The starting design is a 115-residue nanobody that sits across several strands and neighbouring loops of its target, the protein export chaperone SecB from Paenibacillus. All structures and binding effects here are computed, not measured in a laboratory.

Target sequence: MNYDEVANEVFFKDGSLRDIYILDTDIQIWAIIFEYLESNEINYRVTIDGLITKIRDIAELLRIKREASIGVTIEYNEIDICGYLYEGSVIEFDISPIQIDSEKKIDVLMNLLKDLSRKLNKTIIITPEMTMEEVLVRVEP

Starting binder: QLQLVESGGGLVQAGGSMRLSCAASRNIKDYKVGWHRQAPGKQRELVAKILGDFSRTADSVKGRFTISRDNTKNTVYLQMNSLKVEDTAVYYCAAIDNGRFGFYWGQGTQVTVSS

Predicted starting complex, target first:
């Protein structure tokens, strides 16, 4: 898929977000994601009800999640990749197509997803917001 | 498997308020739940979503619509205030079970806003 096709078919601007799912995961994969981000010097923050925390222990975050919302925001090349910590068989992020406004932005995002897919040995998909039956992009390890 | 049933739609005058309900056939505490709408001749659009305490509303309804949930009733609500004629649509509840990666739609409820 060339740049024009990706921009128009994946990152079209309709006022909605795009969902990113890392398939066949569990909550403990977040520990590997944190280590990956730190090892590659990628800025990110973890929040409890919107307030920044230094807590990274998954068991402690899960305990806190029972009474508060845990967010993970990755800031990569001026793209905000917003994740949500919960138990399940997928890890989920979303992004705003408004921030994906150039070929360079598409390239850096897609390379990050490819690198993460290989590091985790997991498939990653991009879908329209809340419409996961429609797979716009599939990234295989 | 999971059944979602919307209710609470109907006719309302512009400026009025309405609350939609999405009743689930089982516990949806850990599901991401959203309200979509589809006006005649338009594509379906997400209006609001909720996952745990995280919620988001579309810009077109920001400040007017609020999504909430009551896990004791397995129900998600859409409170719609300051309704406009352009809010006229069929409203659909949707849920994602991230534990099993399943996706479910309700049958929809009509909301008609008259001037």
């Amino acid at each position: 898929m060339n740049y024009d096709e990706v921009a128009n078919e994946v990152f079209f601007k309709d006022g909605s977000l795009r969902d990113i799912y890392i398939l066949d995961t569990d909550i403990q994969i977040w520990a590997i994601i944190f280590e990956y981000l730190e090892s590659n010097e990628i800025n990110y923050r973890v929040t409890i009800d919107g307030l920044i925390t230094k807590i990274r222990d998954i068991a402690e975050l899960l305990r806190i999640k029972r009474e508060a919302s845990i967010g993970v925001t990755i800031e990569y090349n001026e793209i905000d990749i917003c994740g949500y910590l919960y138990e399940g068989s997928v890890i989920e992020f979303d992004i705003s197509p408004i921030q994906i406004d150039s070929e360079k932005k598409i390239d850096v995002l897609m390379n990050l997803l490819k690198d993460l897919s290989r590091k985790l040995n997991k498939t990653i998909i991009i879908t329209p917001e809340m419409t996961m039956e429609e797979v716009l992009v599939r990234v295989e390890p | 498997q999971l059944q979602l049933v919307e209710s609470g739609g109907g006719l309302v005058q512009a400026g009025g308020s309405m609350r939609l309900s999405c009743a689930a056939s089982r516990n949806i505490k850990d599901y991401k739940v959203g309200w979509h709408r589809q006006a005649p001749g338009k594509q379906r659009e997400l209006v609001a979503k909720i996952l745990g305490d995280f919620s988001r509303t579309a810009d077109s309804v920001k400040g007017r619509f609020t999504i909430s949930r009551d896990n004791t009733k397995n129900t998600v609500y859409l409170q719609m205030n300051s309704l406009k004629v352009e809010d006229t649509a069929v409203y659909y509840c949707a849920a994602i079970d991230n534990g099993r990666f399943g996706f479910y739609w309700g049958q929809g409820t009509q909301v008609t806003v008259s001037s």

Numbering runs sequentially along each chain, without an antibody scheme. Binder Lys32, Lys49 and Arg56 form salt bridges with acidic target residues, while CDR3 covers a hydrophobic patch that includes target Tyr21, Leu23, Val90 and Met132. Each variant is made from, and compared with, the best design so far: the incumbent.

## Variant 1: F54W

Q: Binder Phe54, in CDR2, rests against target Ser69, Ile70, Gly71 and Tyr84. Would I regret ordering F54W?

A: Probably; predicted binding gets worse, so Phe54 stays. Trp54 cannot be placed reliably, perhaps because its double ring is too bulky.

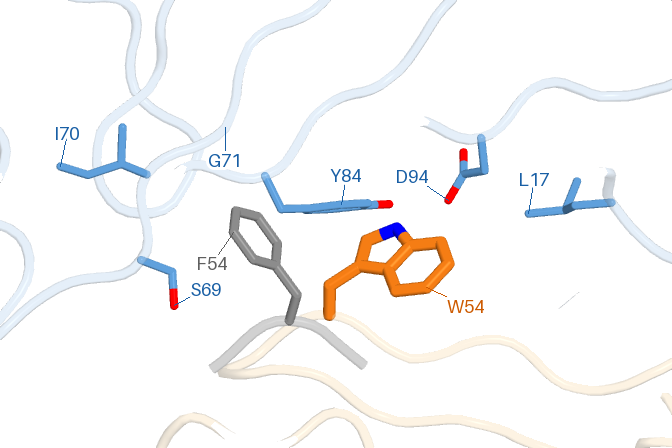
F54W near target Ser69, Ile70 and Tyr84, with the old side chain gray, the new one orange and target residues blue. These views use one predicted model apiece and draw its polar contacts as dashes; some don't hold up in repeat predictions, and the text doesn't count them.

## Variant 2: Y31N

Q: Binder Tyr31, in CDR1, makes no lasting target contact. What happens to affinity with Y31N?

A: Predicted affinity rises, making this the incumbent. Asn31 has no lasting contact either. Binder Ile96 gains target Tyr21 and binder Trp105 hydrogen-bonds to target Glu133, while binder Asn98 loses target Val90 and Glu92. The benefit may be indirect.

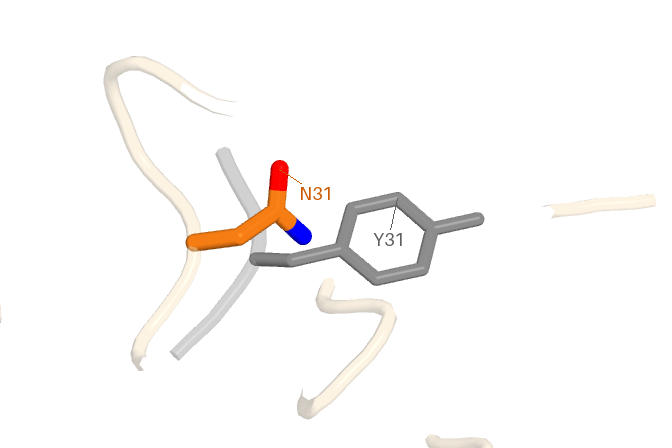
Y31N, with no target residue close enough to draw.

## Variant 3: F101H

Q: Binder Phe101, in CDR3, covers target Tyr21, Leu23, Val90 and Met132, and its backbone hydrogen-bonds to target Ser89. Is F101H worth it?

A: Probably not; binding is predicted to fall, and Phe101 stays. His101 has no dependable placement. A more polar ring likely suits this greasy patch poorly.

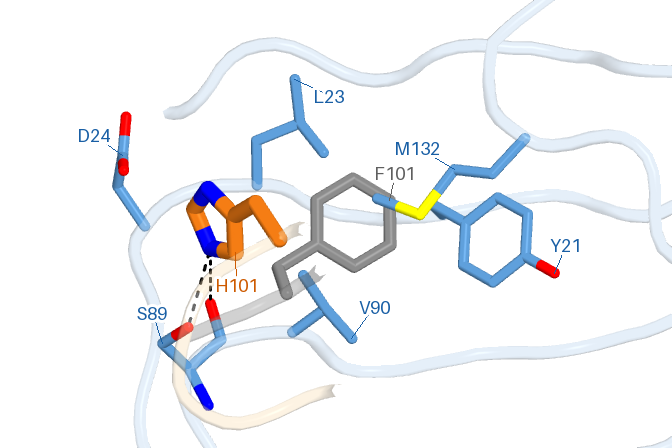
F101H beside target Tyr21, Leu23, Val90 and Met132.

## Variant 4: R56K

Q: Binder Arg56, in CDR2, lies against target Leu17 and salt-bridges to target Glu129. Is R56K a mutation I'd regret?

A: Probably; modelled binding weakens, so Arg56 remains. The position of Lys56 is uncertain. Since the charge is preserved, arginine's reach or its flat, hydrogen-bonding tip may matter.

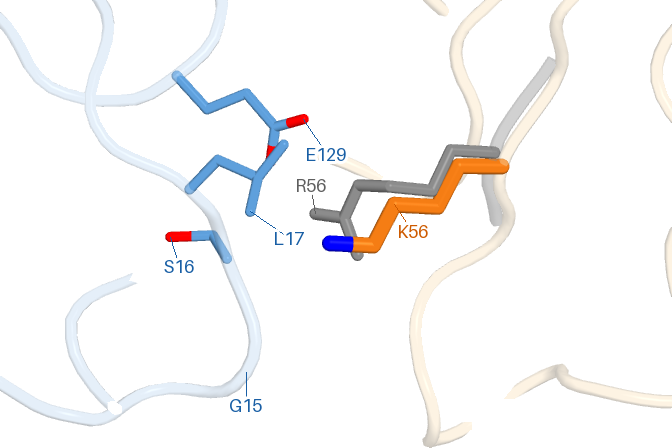
R56K near target Leu17 and Glu129.

## Variant 5: R56T

Q: What happens to affinity when R56T replaces that same binder arginine, the partner of target Leu17 and Glu129?

A: Computed affinity falls sharply, and Arg56 stays. Thr56 cannot be located with confidence. Giving up both charge and length plausibly costs more than switching to lysine.

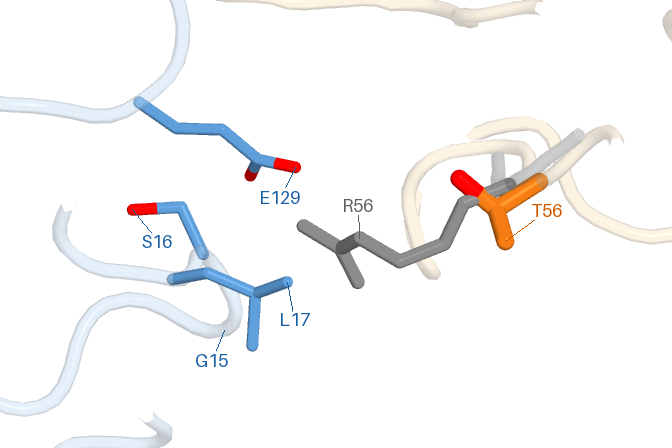
R56T near target Gly15, Leu17 and Glu129.

## Variant 6: F101V

Q: Thinking about F101V, where the binder's ring meets target Tyr21, Leu23, Val90 and Met132. Worth it?

A: Probably not; weaker binding is expected, so Phe101 remains. Val101 keeps three of those partners but loses target Tyr21 and the backbone bond to target Ser89. Taken with histidine, this suggests that both size and hydrophobicity count.

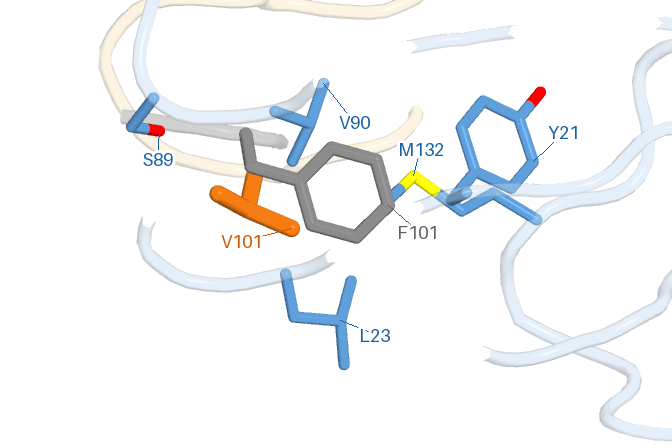
F101V among target Tyr21, Leu23, Val90 and Met132.

## Variant 7: K49Y

Q: Binder Lys49, in CDR2, salt-bridges to target Asp94 and Glu129 and touches target Met130. Would I regret K49Y?

A: Not really; predicted binding is about the same, and the incumbent stands. Tyr49 loses both salt bridges but lies against target Glu129 and Met130, hydrogen-bonding to the former. That may compensate for the missing charge.

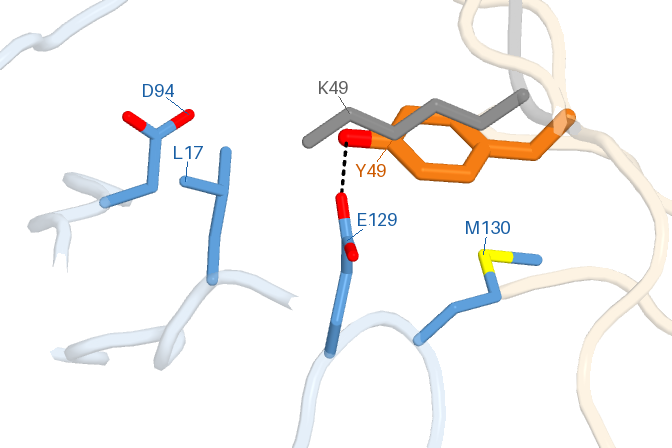
K49Y beside target Asp94, Glu129 and Met130.

## Variant 8: N98D

Q: Binder Asn98, in CDR3, leans on target Tyr86 and shares a backbone hydrogen bond with target Ser89. What does N98D do to affinity?

A: Predicted affinity falls, so Asn98 stays. Asp98 only grazes target Glu87, Gly88 and Ser89. A negative charge is probably unwelcome near that glutamate.

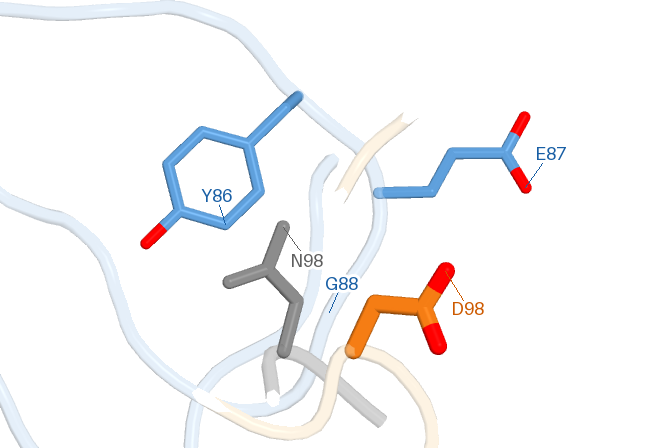
N98D near target Tyr86, Glu87 and Gly88.

## Variant 9: A94I and I96F

Q: In CDR3, binder Ala94 brushes target Met130, and binder Ile96 contacts target Tyr21, Met130 and Met132. Are A94I and I96F together worth it?

A: Probably, yes. A gain in binding is predicted, and both carry forward. Ile94 still just brushes target Met130, Phe96 lies on target Tyr21 and Val90, and binder Lys32 gains a hydrogen bond to that tyrosine. The new ring may fill the patch better, but neither mutation is tested alone.

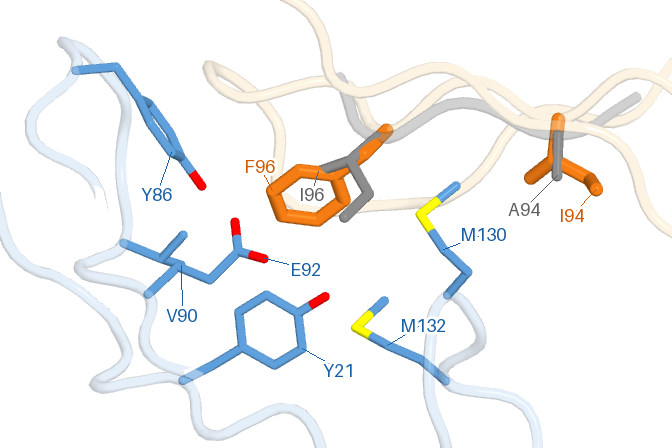
A94I and I96F with target Tyr21, Val90, Met130 and Met132.

## Variant 10: F54Y

Q: Binder Phe54 still meets target Ser69, Ile70, Gly71 and Tyr84. Is F54Y an order I'd regret?

A: Not really; modelled binding hardly changes, and Phe54 stays. Tyr54 only skims target Leu17 and Tyr84. The original packing thus seems dispensable, which points to bulk as tryptophan's problem.

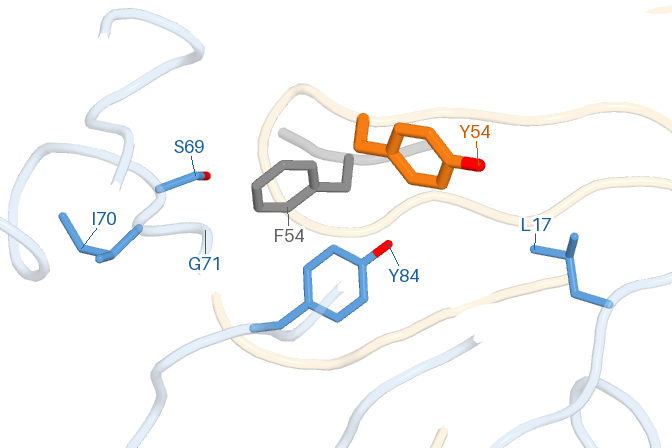
F54Y near target Leu17, Ser69 and Tyr84.

## Variant 11: N98L

Q: Binder Asn98 now hydrogen-bonds to the backbone of target Glu87, besides contacting target Tyr86 and Ser89. What happens to affinity with N98L?

A: Computed affinity falls, so Asn98 remains. Leu98 keeps target Tyr86 and the backbone pairing with target Ser89, but loses the Glu87 bond. With aspartate also worse, the site appears to prefer a neutral, polar side chain.

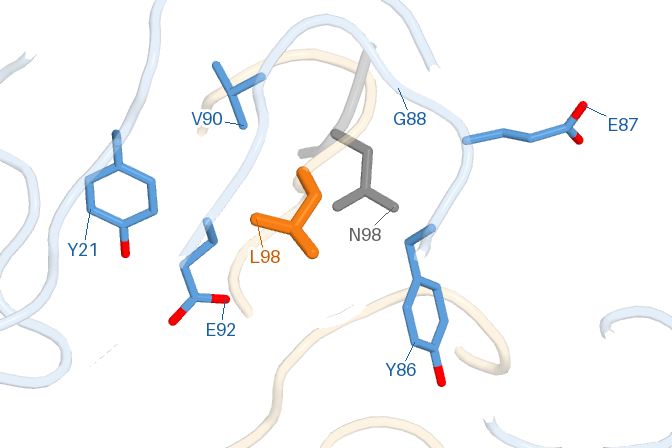
N98L beside target Tyr86, Glu87 and Glu92.

## Variant 12: K29D

Q: Binder Lys29, in CDR1, sits near the like charge of target Lys65. Is K29D worth making?

A: Not for binding; little change is expected, and Lys29 stays. Asp29 removes the like-charge pairing but finds no stable partner, suggesting that the repulsion costs little.

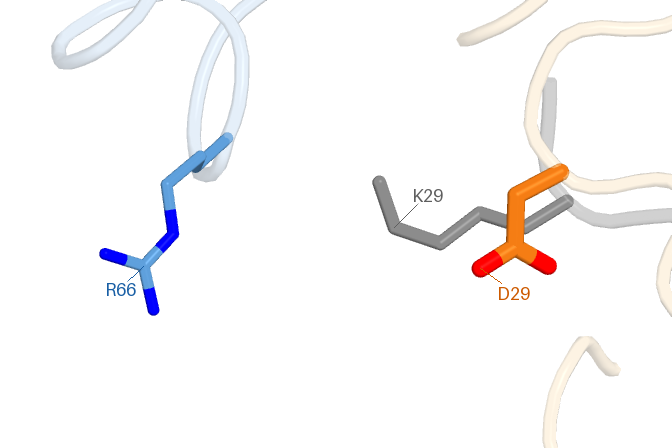
K29D near target Arg66.

## Variant 13: K49R

Q: Binder Lys49 still engages target Asp94, Glu129 and Met130. Would I regret ordering K49R?

A: Not really; predicted binding holds about level, so Lys49 remains. Arg49 keeps both salt bridges and touches target Met130. Together with tyrosine, this implies that several long side chains can serve.

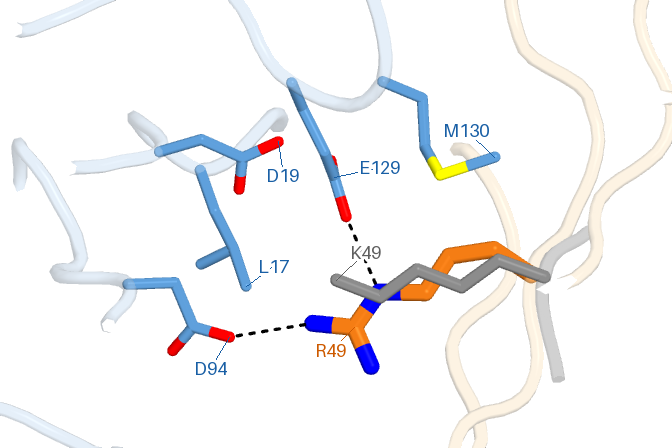
K49R beside target Asp94, Glu129 and Met130.

## Variant 14: L51A

Q: Binder Leu51, in CDR2, sits against target Tyr84 and Tyr86. How does affinity respond to L51A?

A: Predicted affinity rises greatly, giving a new incumbent. Ala51 keeps only target Tyr84, while binder Lys29 and Asp30 gain hydrogen bonds to the backbones of target Ala68 and Glu87, respectively. A smaller side chain may let CDR1 settle closer.

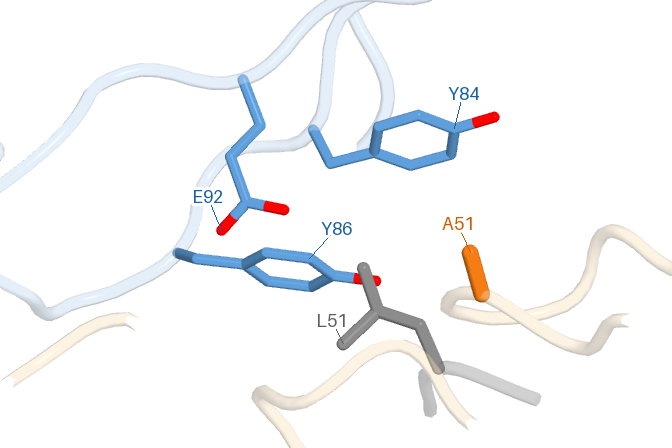
L51A beside target Tyr84, Tyr86 and Glu92.

## Variant 15: F103G

Q: Binder Phe103, in CDR3, lies over target Met130, Thr131 and Met132. Is F103G worth a try?

A: Probably not; binding is predicted to drop steeply, so Phe103 stays. Gly103 holds no lasting contact, and binder Lys29 loses its hydrogen bonds to the target backbone. Glycine likely uncovers the methionines and loosens the loop.

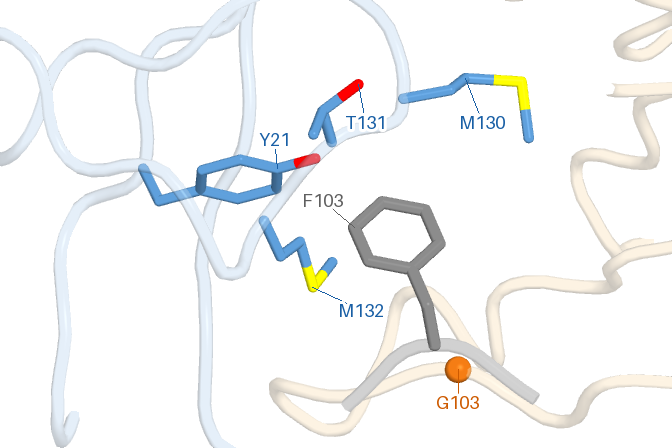
F103G near target Met130, Thr131 and Met132.

## Variant 16: D30P and G99S

Q: Binder Asp30, in CDR1, salt-bridges to target Lys65 and contacts target Tyr86 and Glu87. The backbone of binder Gly99, in CDR3, hydrogen-bonds to target Ser89. Would I regret D30P with G99S?

A: Probably; modelled binding gets much worse, and neither is kept. Pro30 has no stable partner, and Ser99 merely grazes target Gly88 and Ser89. Lost polar contacts or altered loop shapes could be responsible, but the two mutations' effects cannot be separated.

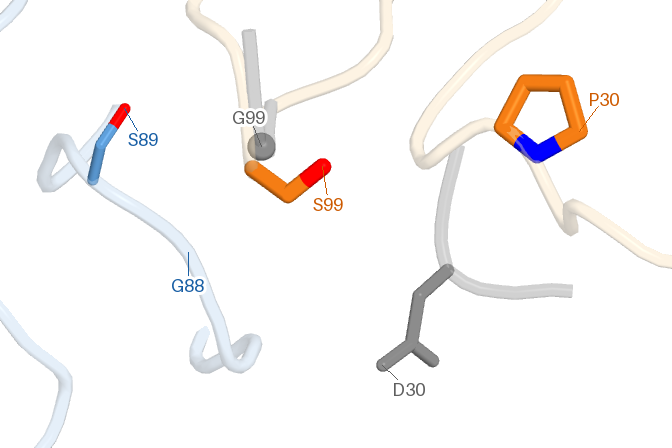
D30P and G99S near target Gly88 and Ser89, with the old binder laid onto the new pose.

## The overall best design

The last incumbent carries Y31N, L51A, A94I and I96F. It is predicted to bind far better than the start, with a confidently modelled interface.

Final binder: QLQLVESGGGLVQAGGSMRLSCAASRNIKDNKVGWHRQAPGKQRELVAKIAGDFSRTADSVKGRFTISRDNTKNTVYLQMNSLKVEDTAVYYCIAFDNGRFGFYWGQGTQVTVSS

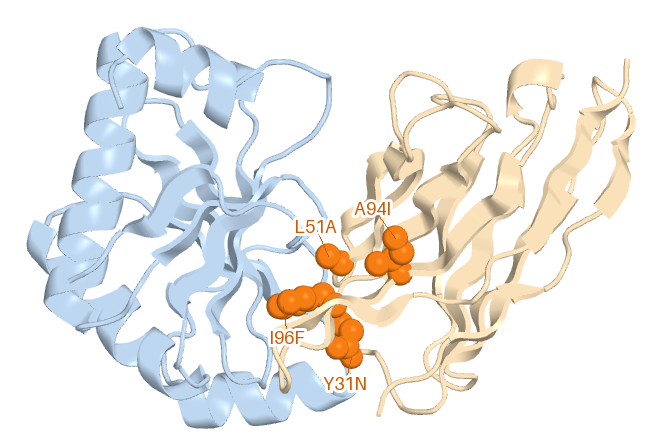
The whole final complex, with the target pale blue, the binder pale orange and side chains that differ from the start as orange spheres.

## What this target wants

The predictions favor large hydrophobic rings in CDR3: binder Phe96 and Phe101 over target Tyr21 and Val90, and binder Phe103 over target Met130 and Met132. The evidence for Phe96 comes only in combination with Ile94.

They also favor polar partners around that patch, notably binder Arg56 for target Glu129 and a neutral binder Asn98 beside target Ser89. Binder Lys32 pairs with target Asp19 and Glu92, though it is never varied. On the binder, small alanine is preferred to leucine at 51, and asparagine to tyrosine at 31. Position 49 accepts lysine, arginine or tyrosine, and 54 accepts phenylalanine or tyrosine.

The binder changes to avoid, by these predictions, are a smaller or more polar residue at 101, glycine at 103, a shorter side chain at 56, aspartate or leucine at 98, tryptophan at 54, and D30P combined with G99S.